How does a small protein grip a surface where acidic and basic side chains crowd around patches of hydrocarbon? Covering the greasy parts is usually favorable, but every charge stripped of water needs a new partner. That was the problem posed by a site of helices and loops on a bacterial HTH merR-type domain-containing protein.

The target sequence was: MALNKDKNLKLYFSISEVAQMFDVNESTLRFWEKEFDQIRPRKTGKGTRSYRQEDIDAIRLVYHLVKERGMTLAGARQKLKENPETTIRHEEIVNRLKQIKEELLAMKEAFEALEASK

The starting binder was a nanobody: QVQLVETGGGSVQAGDSLTLSCAASERSFTSMDVGWYRQVPGKEREPVAALWNVNDYTNYADSVEGRFTISRDNAKNTMYLRMSSLKPEDTAVYYCAAREWSFSGESPYYWGQGTQVTVSS

Structure prediction before any mutation:
Amino acid sequence: MALNKDKNLKLYFSISEVAQMFDVNESTLRFWEKEFDQIRPRKTGKGTRSYRQEDIDAIRLVYHLVKERGMTLAGARQKLKENPETTIRHEEIVNRLKQIKEELLAMKEAFEALEASK
Amino acid sequence: QVQLVETGGGSVQAGDSLTLSCAASERSFTSMDVGWYRQVPGKEREPVAALWNVNDYTNYADSVEGRFTISRDNAKNTMYLRMSSLKPEDTAVYYCAAREWSFSGESPYYWGQGTQVTVSS
């Protein structure tokens, strides 16, 4: 994988901030780091973890597979190891359909509110 | 594509407050990671604030923490940067930025044209 874009937000996160962001325990994040090569936070001179945008993106993928799709950790790891591009493409489609559903539900609620105000 | 338009820049005195707005056309901010950058002539653009499409988590550059607040109004499809306790070193061109989240790698960022903020002593 080549990193051709330098325009990520370049803000940094501690492990506690990432845990809060995803609503998971810090121990969960440390375990995912061990199980998934895609999650590679930098360690500072004090040994604390520093997460960047690319680390957040990787955690988002793992979170999606495990928490939203209900895969076991072993199943998710194997799927990303054996068929990474196919797995990612399928999950992008699933995520886009979820976004469309959310937009349609918001439109439906707005329409219902309009009808109720006649 | 998405077009982003910043407004609200101007000249103010140190200690004043100013709010920047960024309106998007053709696409909703709801599904995007959004943020603000700033640039002083001769230096690289630097991040200022971000609002992530993960539980709307926000974070800030150390230099603005506690003084600046990023927010989003989905009904107006507009993002804001409220800047308080402004300092002369906050003088810069401010850009809003947005990207659609993607699992496969970095999506391209959409950028506004920039708005000048000048803070006098």

Every structure here was modeled, and every verdict on binding was a prediction from the modeled interface, with nothing measured. Residues were numbered sequentially along each chain, without an antibody scheme. A script chose the substitutions, and each mutant was built on and compared with the current lead, initially the starting nanobody.

## Mutant 1: Y109R

With Y109R, predicted binding was essentially unaffected. In the binder's CDR3 loop, the tyrosine had rested against target K7, N8 and L9 and hydrogen-bonded to Q53, whereas arginine only grazed D6, K7 and N8. Binder R45 also left the like-charged target K7, which may have offset the losses. The substitution was not kept.

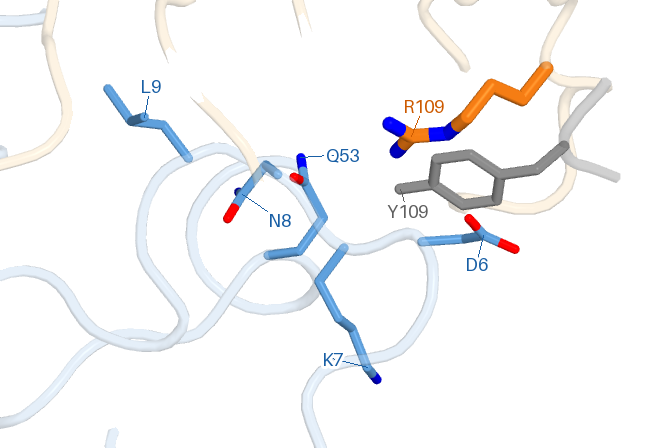
Y109R is shown near target K7, N8, L9 and Q53, with the old side chain gray, the new one orange and target residues blue. Dashes in these pictures mark polar contacts in a single prediction; the description keeps to bonds found in a majority of the models.

## Mutant 2: T30I+S104R

If T30I+S104R was made, binding was predicted to be better. In CDR1, isoleucine leaned on target E103, where threonine had found no steady partner. In CDR3, serine had only brushed target I88 and E92; arginine lay against both and formed salt bridges with E85 and E92, despite nearby R89. Either substitution could have supplied the gain, and both entered the current lead.

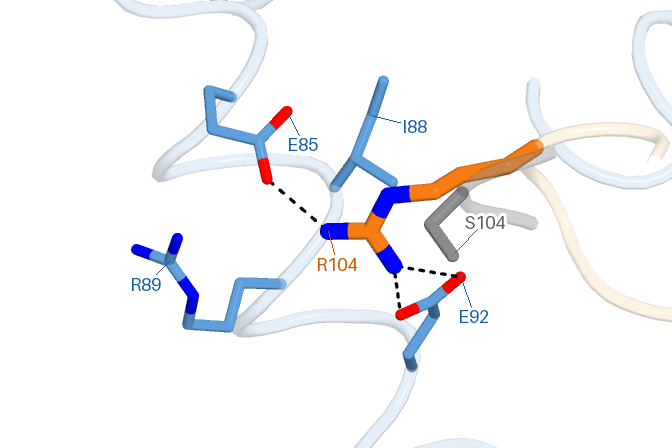
S104R is shown with target E85, I88, R89 and E92.

## Mutant 3: F103L+Y109R

When F103L+Y109R was introduced, the modeled complex was far weaker. The CDR3 phenylalanine had spanned target R60, L61, H64, E91, E92 and N95. Leucine picked up I88 but lost R60, H64 and N95, while binder R109 kept only the hydrogen bond to target Q53. Since Y109R alone had been tolerated in the starting design, suspicion fell on losing the phenylalanine's broad ring. The current lead stood.

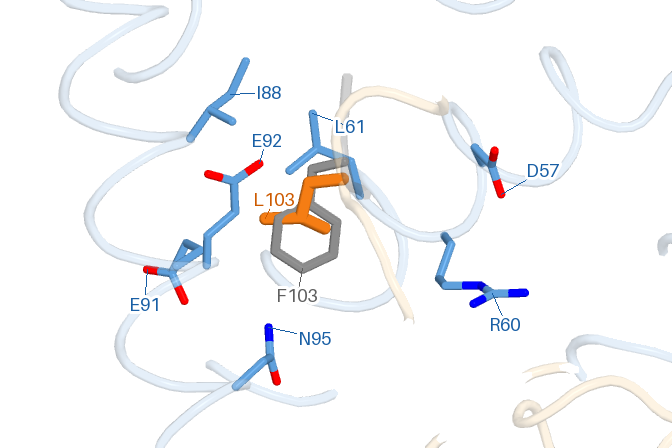
F103L is shown among target R60, L61, I88, E91, E92 and N95.

## Mutant 4: N53T

As for N53T, computed binding hardly changed. Asparagine and threonine at this CDR2 position both merely skimmed target R60, so exchanging these small polar groups apparently mattered little. The asparagine stayed.

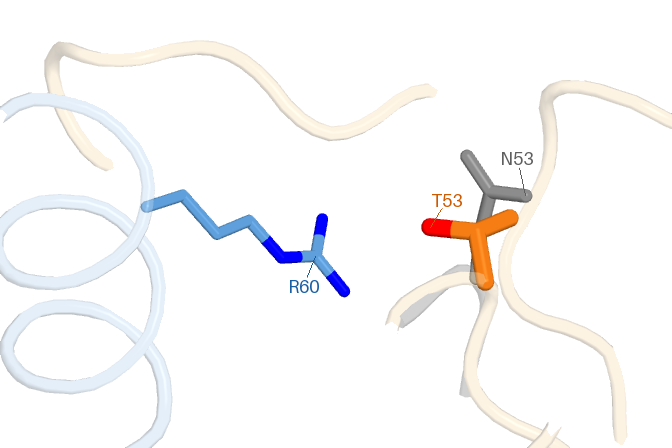
N53T is shown beside target R60.

## Mutant 5: F103L+R104S

If F103L+R104S was made, binding was expected to be poorer. Leucine again failed to reach target R60, H64 and N95, and serine replaced the salt bridges to target E85 and E92 with a backbone hydrogen bond to E92. This fitted a preference for an aromatic ring at binder position 103, though the leucine was not tested alone. Neither substitution was kept.

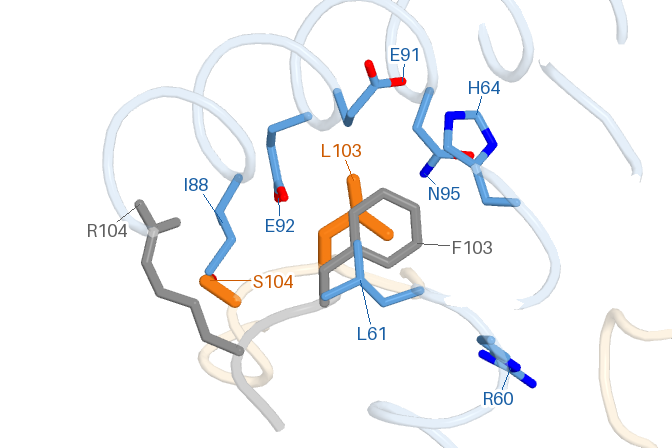
F103L+R104S is shown with target R60, L61, H64, E92 and N95.

## Mutant 6: N53R

When N53R was introduced, the predicted complex was much weaker. Arginine gained a salt bridge to target E102, but neighboring binder V54 lost its contact with target R60. A long, positive side chain may have been hard to accommodate near R60, where small, neutral threonine had been tolerated. The mutant was dropped despite its new salt bridge.

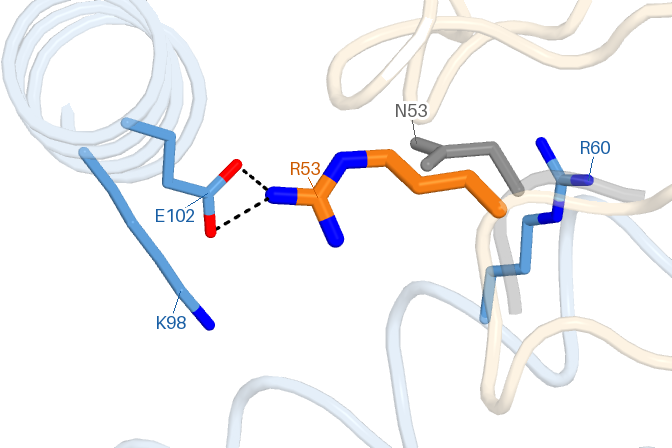
N53R is shown with target R60, K98 and E102.

## Mutant 7: P108L

With P108L, predicted binding improved. The CDR3 proline had made no lasting contact, whereas leucine settled against target L3, in a loop near the N terminus. Elsewhere, binder framework residue A75 met target A110. Burying more hydrocarbon plausibly explained the gain, although removing proline may also have relaxed the loop. This became the current lead.

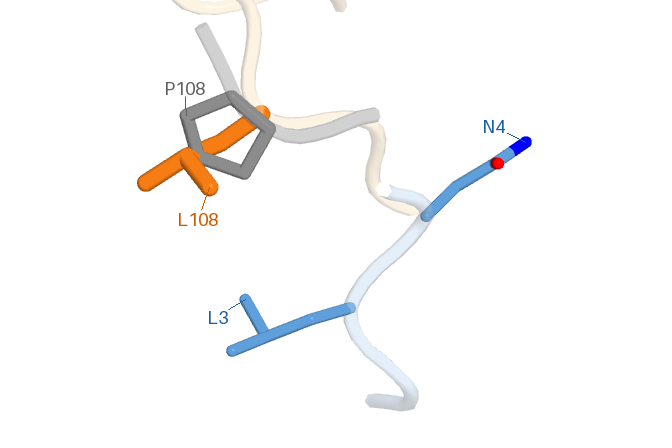
P108L is shown beside target L3 and N4.

## Mutant 8: D33E+R99Q

If D33E+R99Q was made, binding was predicted to be far poorer. Binder D33 in CDR1 had formed a salt bridge with target R60, and binder R99 in CDR3 another with target D57. The mutant could not be placed reliably, so its contacts were unknown. Lengthening the acid and neutralizing the base may have spoiled a closely matched arrangement of charges. Both substitutions were discarded.

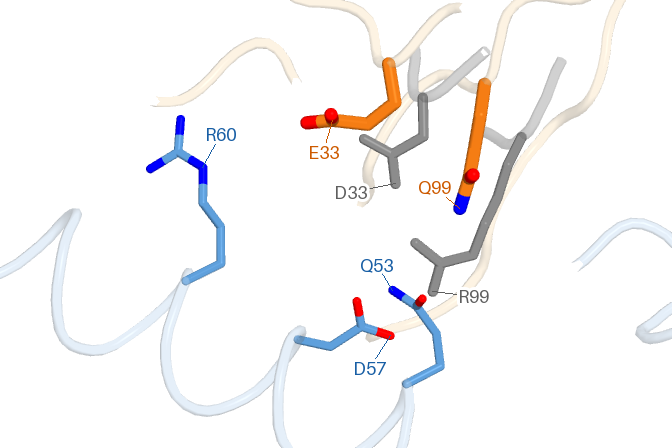
D33E+R99Q is shown with target Q53, D57 and R60.

## Mutant 9: V54I+R104S

When V54I+R104S was introduced, the modeled complex was about as tight as before. Isoleucine in CDR2 covered target M21, F22 and R60 just as valine had. Serine again traded the salt bridges to target E85 and E92 for a backbone hydrogen bond. Either those bridges were worth little or the isoleucine compensated. The current lead was retained.

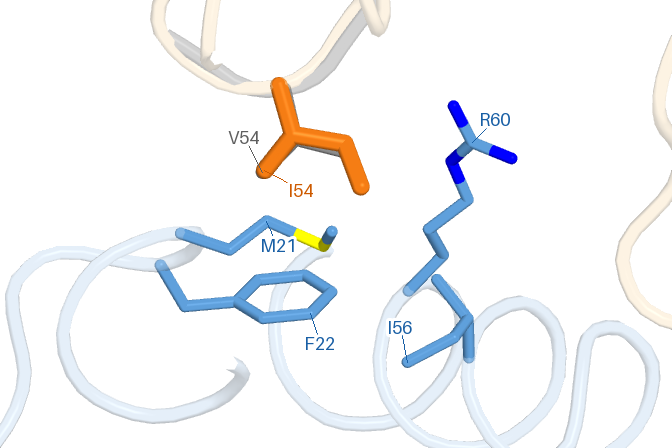
V54I is shown against target M21, F22, I56 and R60.

## Mutant 10: N53T

As for N53T, now in a binder carrying L108, predicted binding was again unaffected. This time threonine hydrogen-bonded to target R60, which asparagine had scarcely reached. Such a bond may simply have replaced one to water. It was not carried forward.

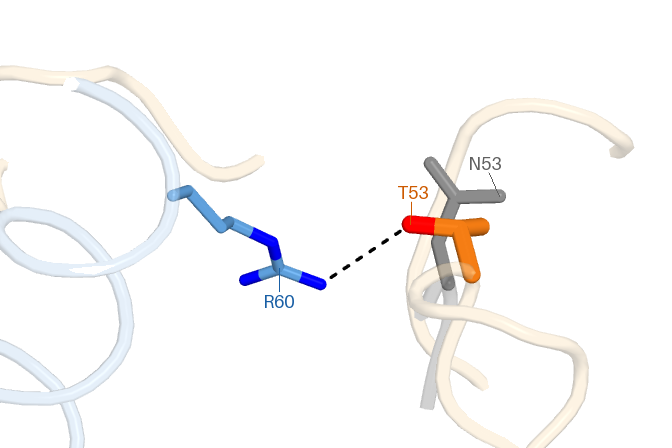
N53T is shown next to target R60.

## Mutant 11: D33S+Y57R

If D33S+Y57R was made, much poorer binding was expected. Serine removed the charge that had paired with target R60, and arginine replaced a CDR2 ring that had lain on target Q20 and M21. No dependable bound arrangement emerged, so either loss could have been responsible. The current lead stood.

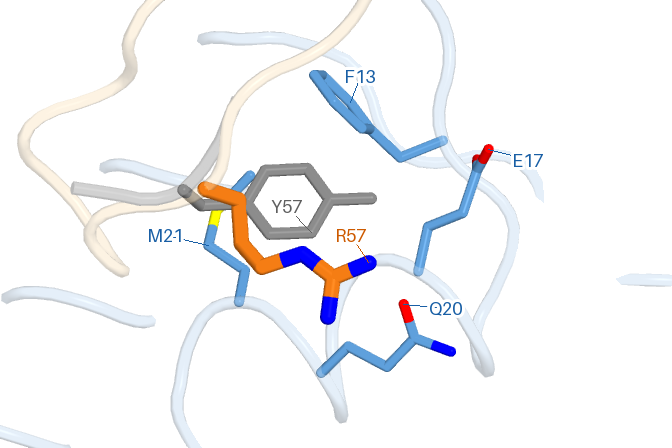
Y57R is shown laid onto the earlier design's pose, near target F13, E17, Q20 and M21.

## Mutant 12: G105Q+Y110S

When G105Q+Y110S was introduced, the computed complex was far weaker. The CDR3 glycine had just brushed target E54 and D57; glutamine pressed on D57, and binder F103 lost touch with target R60. Binder position 110 had no steady partner before or after. Several contacts appeared elsewhere, so contacts alone explained the drop poorly; a change in loop shape was one possibility. The pair was set aside.

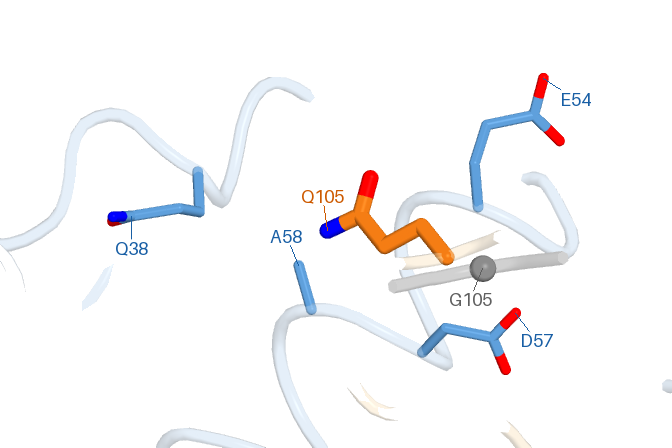
G105Q is shown with target Q38, E54, D57 and A58.

## Mutant 13: D33Y+G105P

With D33Y+G105P, predicted binding suffered badly. Tyrosine gave up the salt bridge to target R60 and hardly reached Q53. Proline met target E54, but binder V54 and Y109 came away from target M21 and L9, respectively. The missing charge and a stiffened CDR3 were both plausible causes, and neither substitution was kept.

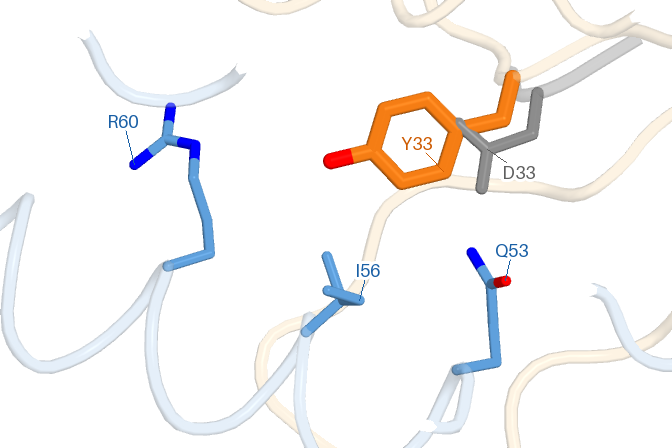
D33Y is shown with target Q53, I56 and R60.

## Mutant 14: W101D+G105N

If W101D+G105N was made, binding was predicted to be poorer. In CDR3, aspartate still touched target R60, as tryptophan had, and added a hydrogen bond to Q99. Asparagine reached target K7 and E54 and hydrogen-bonded to Q53. These additions apparently could not repay the loss of a large ring, a flexible glycine, or both. The current lead remained.

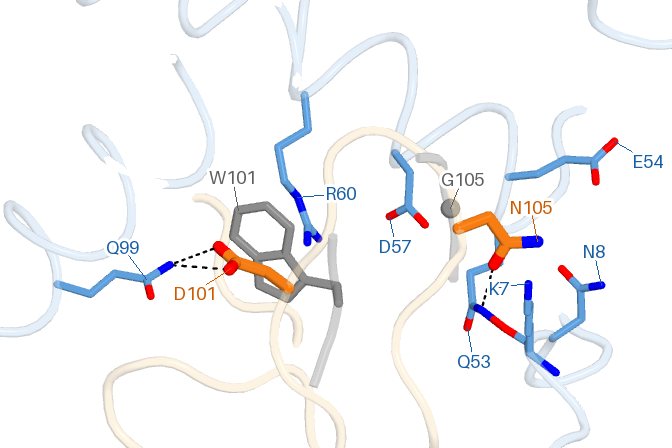
W101D+G105N is shown with target K7, Q53, E54, R60 and Q99.

## Mutant 15: Y57W+G105S

When Y57W+G105S was introduced, the modeled complex was much weaker. Tryptophan kept the tyrosine's contacts with target Q20 and M21 and added E17, serine only grazed target D57, and binder A75 left target A110. These modest shifts did not account for so large a drop. Every replacement of binder G105 had accompanied a loss, suggesting a need for glycine's backbone freedom, though each came with another substitution. The mutant was dropped.

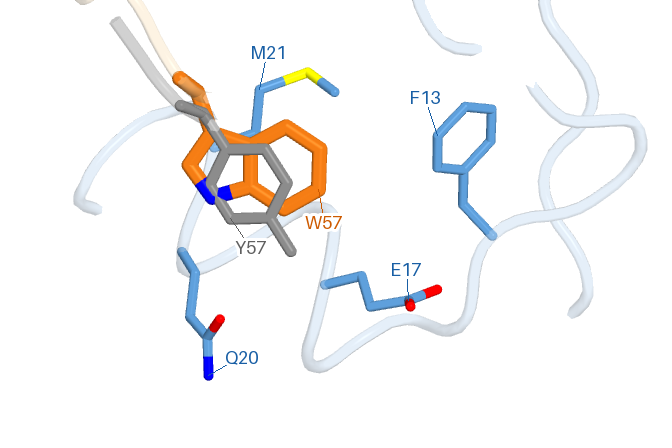
Y57W is shown with target F13, E17, Q20 and M21.

## Mutant 16: S28A+W52F

With S28A+W52F, predicted binding improved. In CDR1, alanine touched target E103 less than serine had, while neighboring binder R27 settled onto target E103 and M107 and left the like-charged R96. In CDR2, phenylalanine kept the tryptophan's hold on target F13 and M21 but let go of Q53. A better-placed CDR1 or a neater aromatic fit could have helped. Both substitutions entered the current lead.

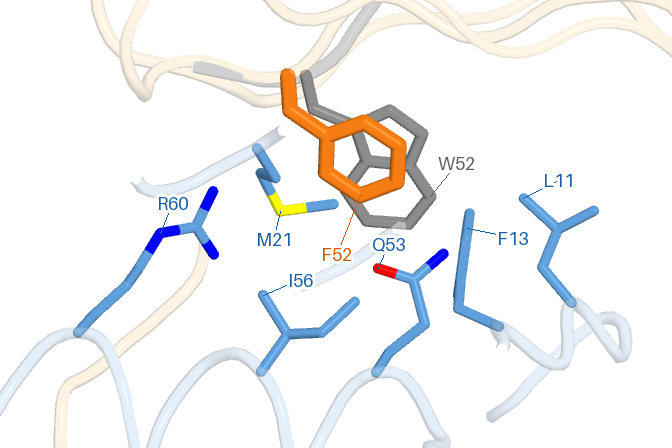
W52F is shown among target L11, F13, M21 and Q53.

## What this target wanted

The best design overall carried S28A+T30I+W52F+S104R+P108L and was predicted, with a confidently modeled interface, to bind far better than the starting nanobody.

Its sequence was: QVQLVETGGGSVQAGDSLTLSCAASERAFISMDVGWYRQVPGKEREPVAALFNVNDYTNYADSVEGRFTISRDNAKNTMYLRMSSLKPEDTAVYYCAAREWSFRGESLYYWGQGTQVTVSS

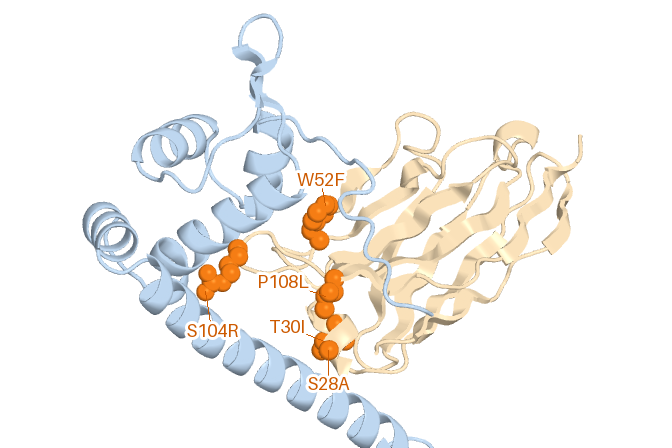
The whole final complex is shown with the target pale blue, the binder pale orange and the side chains that differ from the start as orange spheres.

The predictions favored matched charges surrounded by nonpolar packing. On the binder, that meant a short acid at 33 facing target R60 and an arginine at 99 facing target D57. Around them, binder F103 spread its ring from target R60 and H64 to E91 and E92, binder W101 lay on target R60, and binder F52, V54 and Y57 covered the target's F13, M21 and F22 patch. At the edges, leucine at binder position 108, against target L3, was the only gain isolated by a single substitution. Binder A28, I30, F52 and R104 arrived in pairs, and the arginine's own value remained uncertain.

The predictions disfavored arginine at binder position 53, where small polar residues sufficed. With less certainty, because the substitutions were paired, they also argued against disturbing binder D33 and R99, removing the rings at 57, 101 and 103, or replacing G105, even when the replacement made new contacts.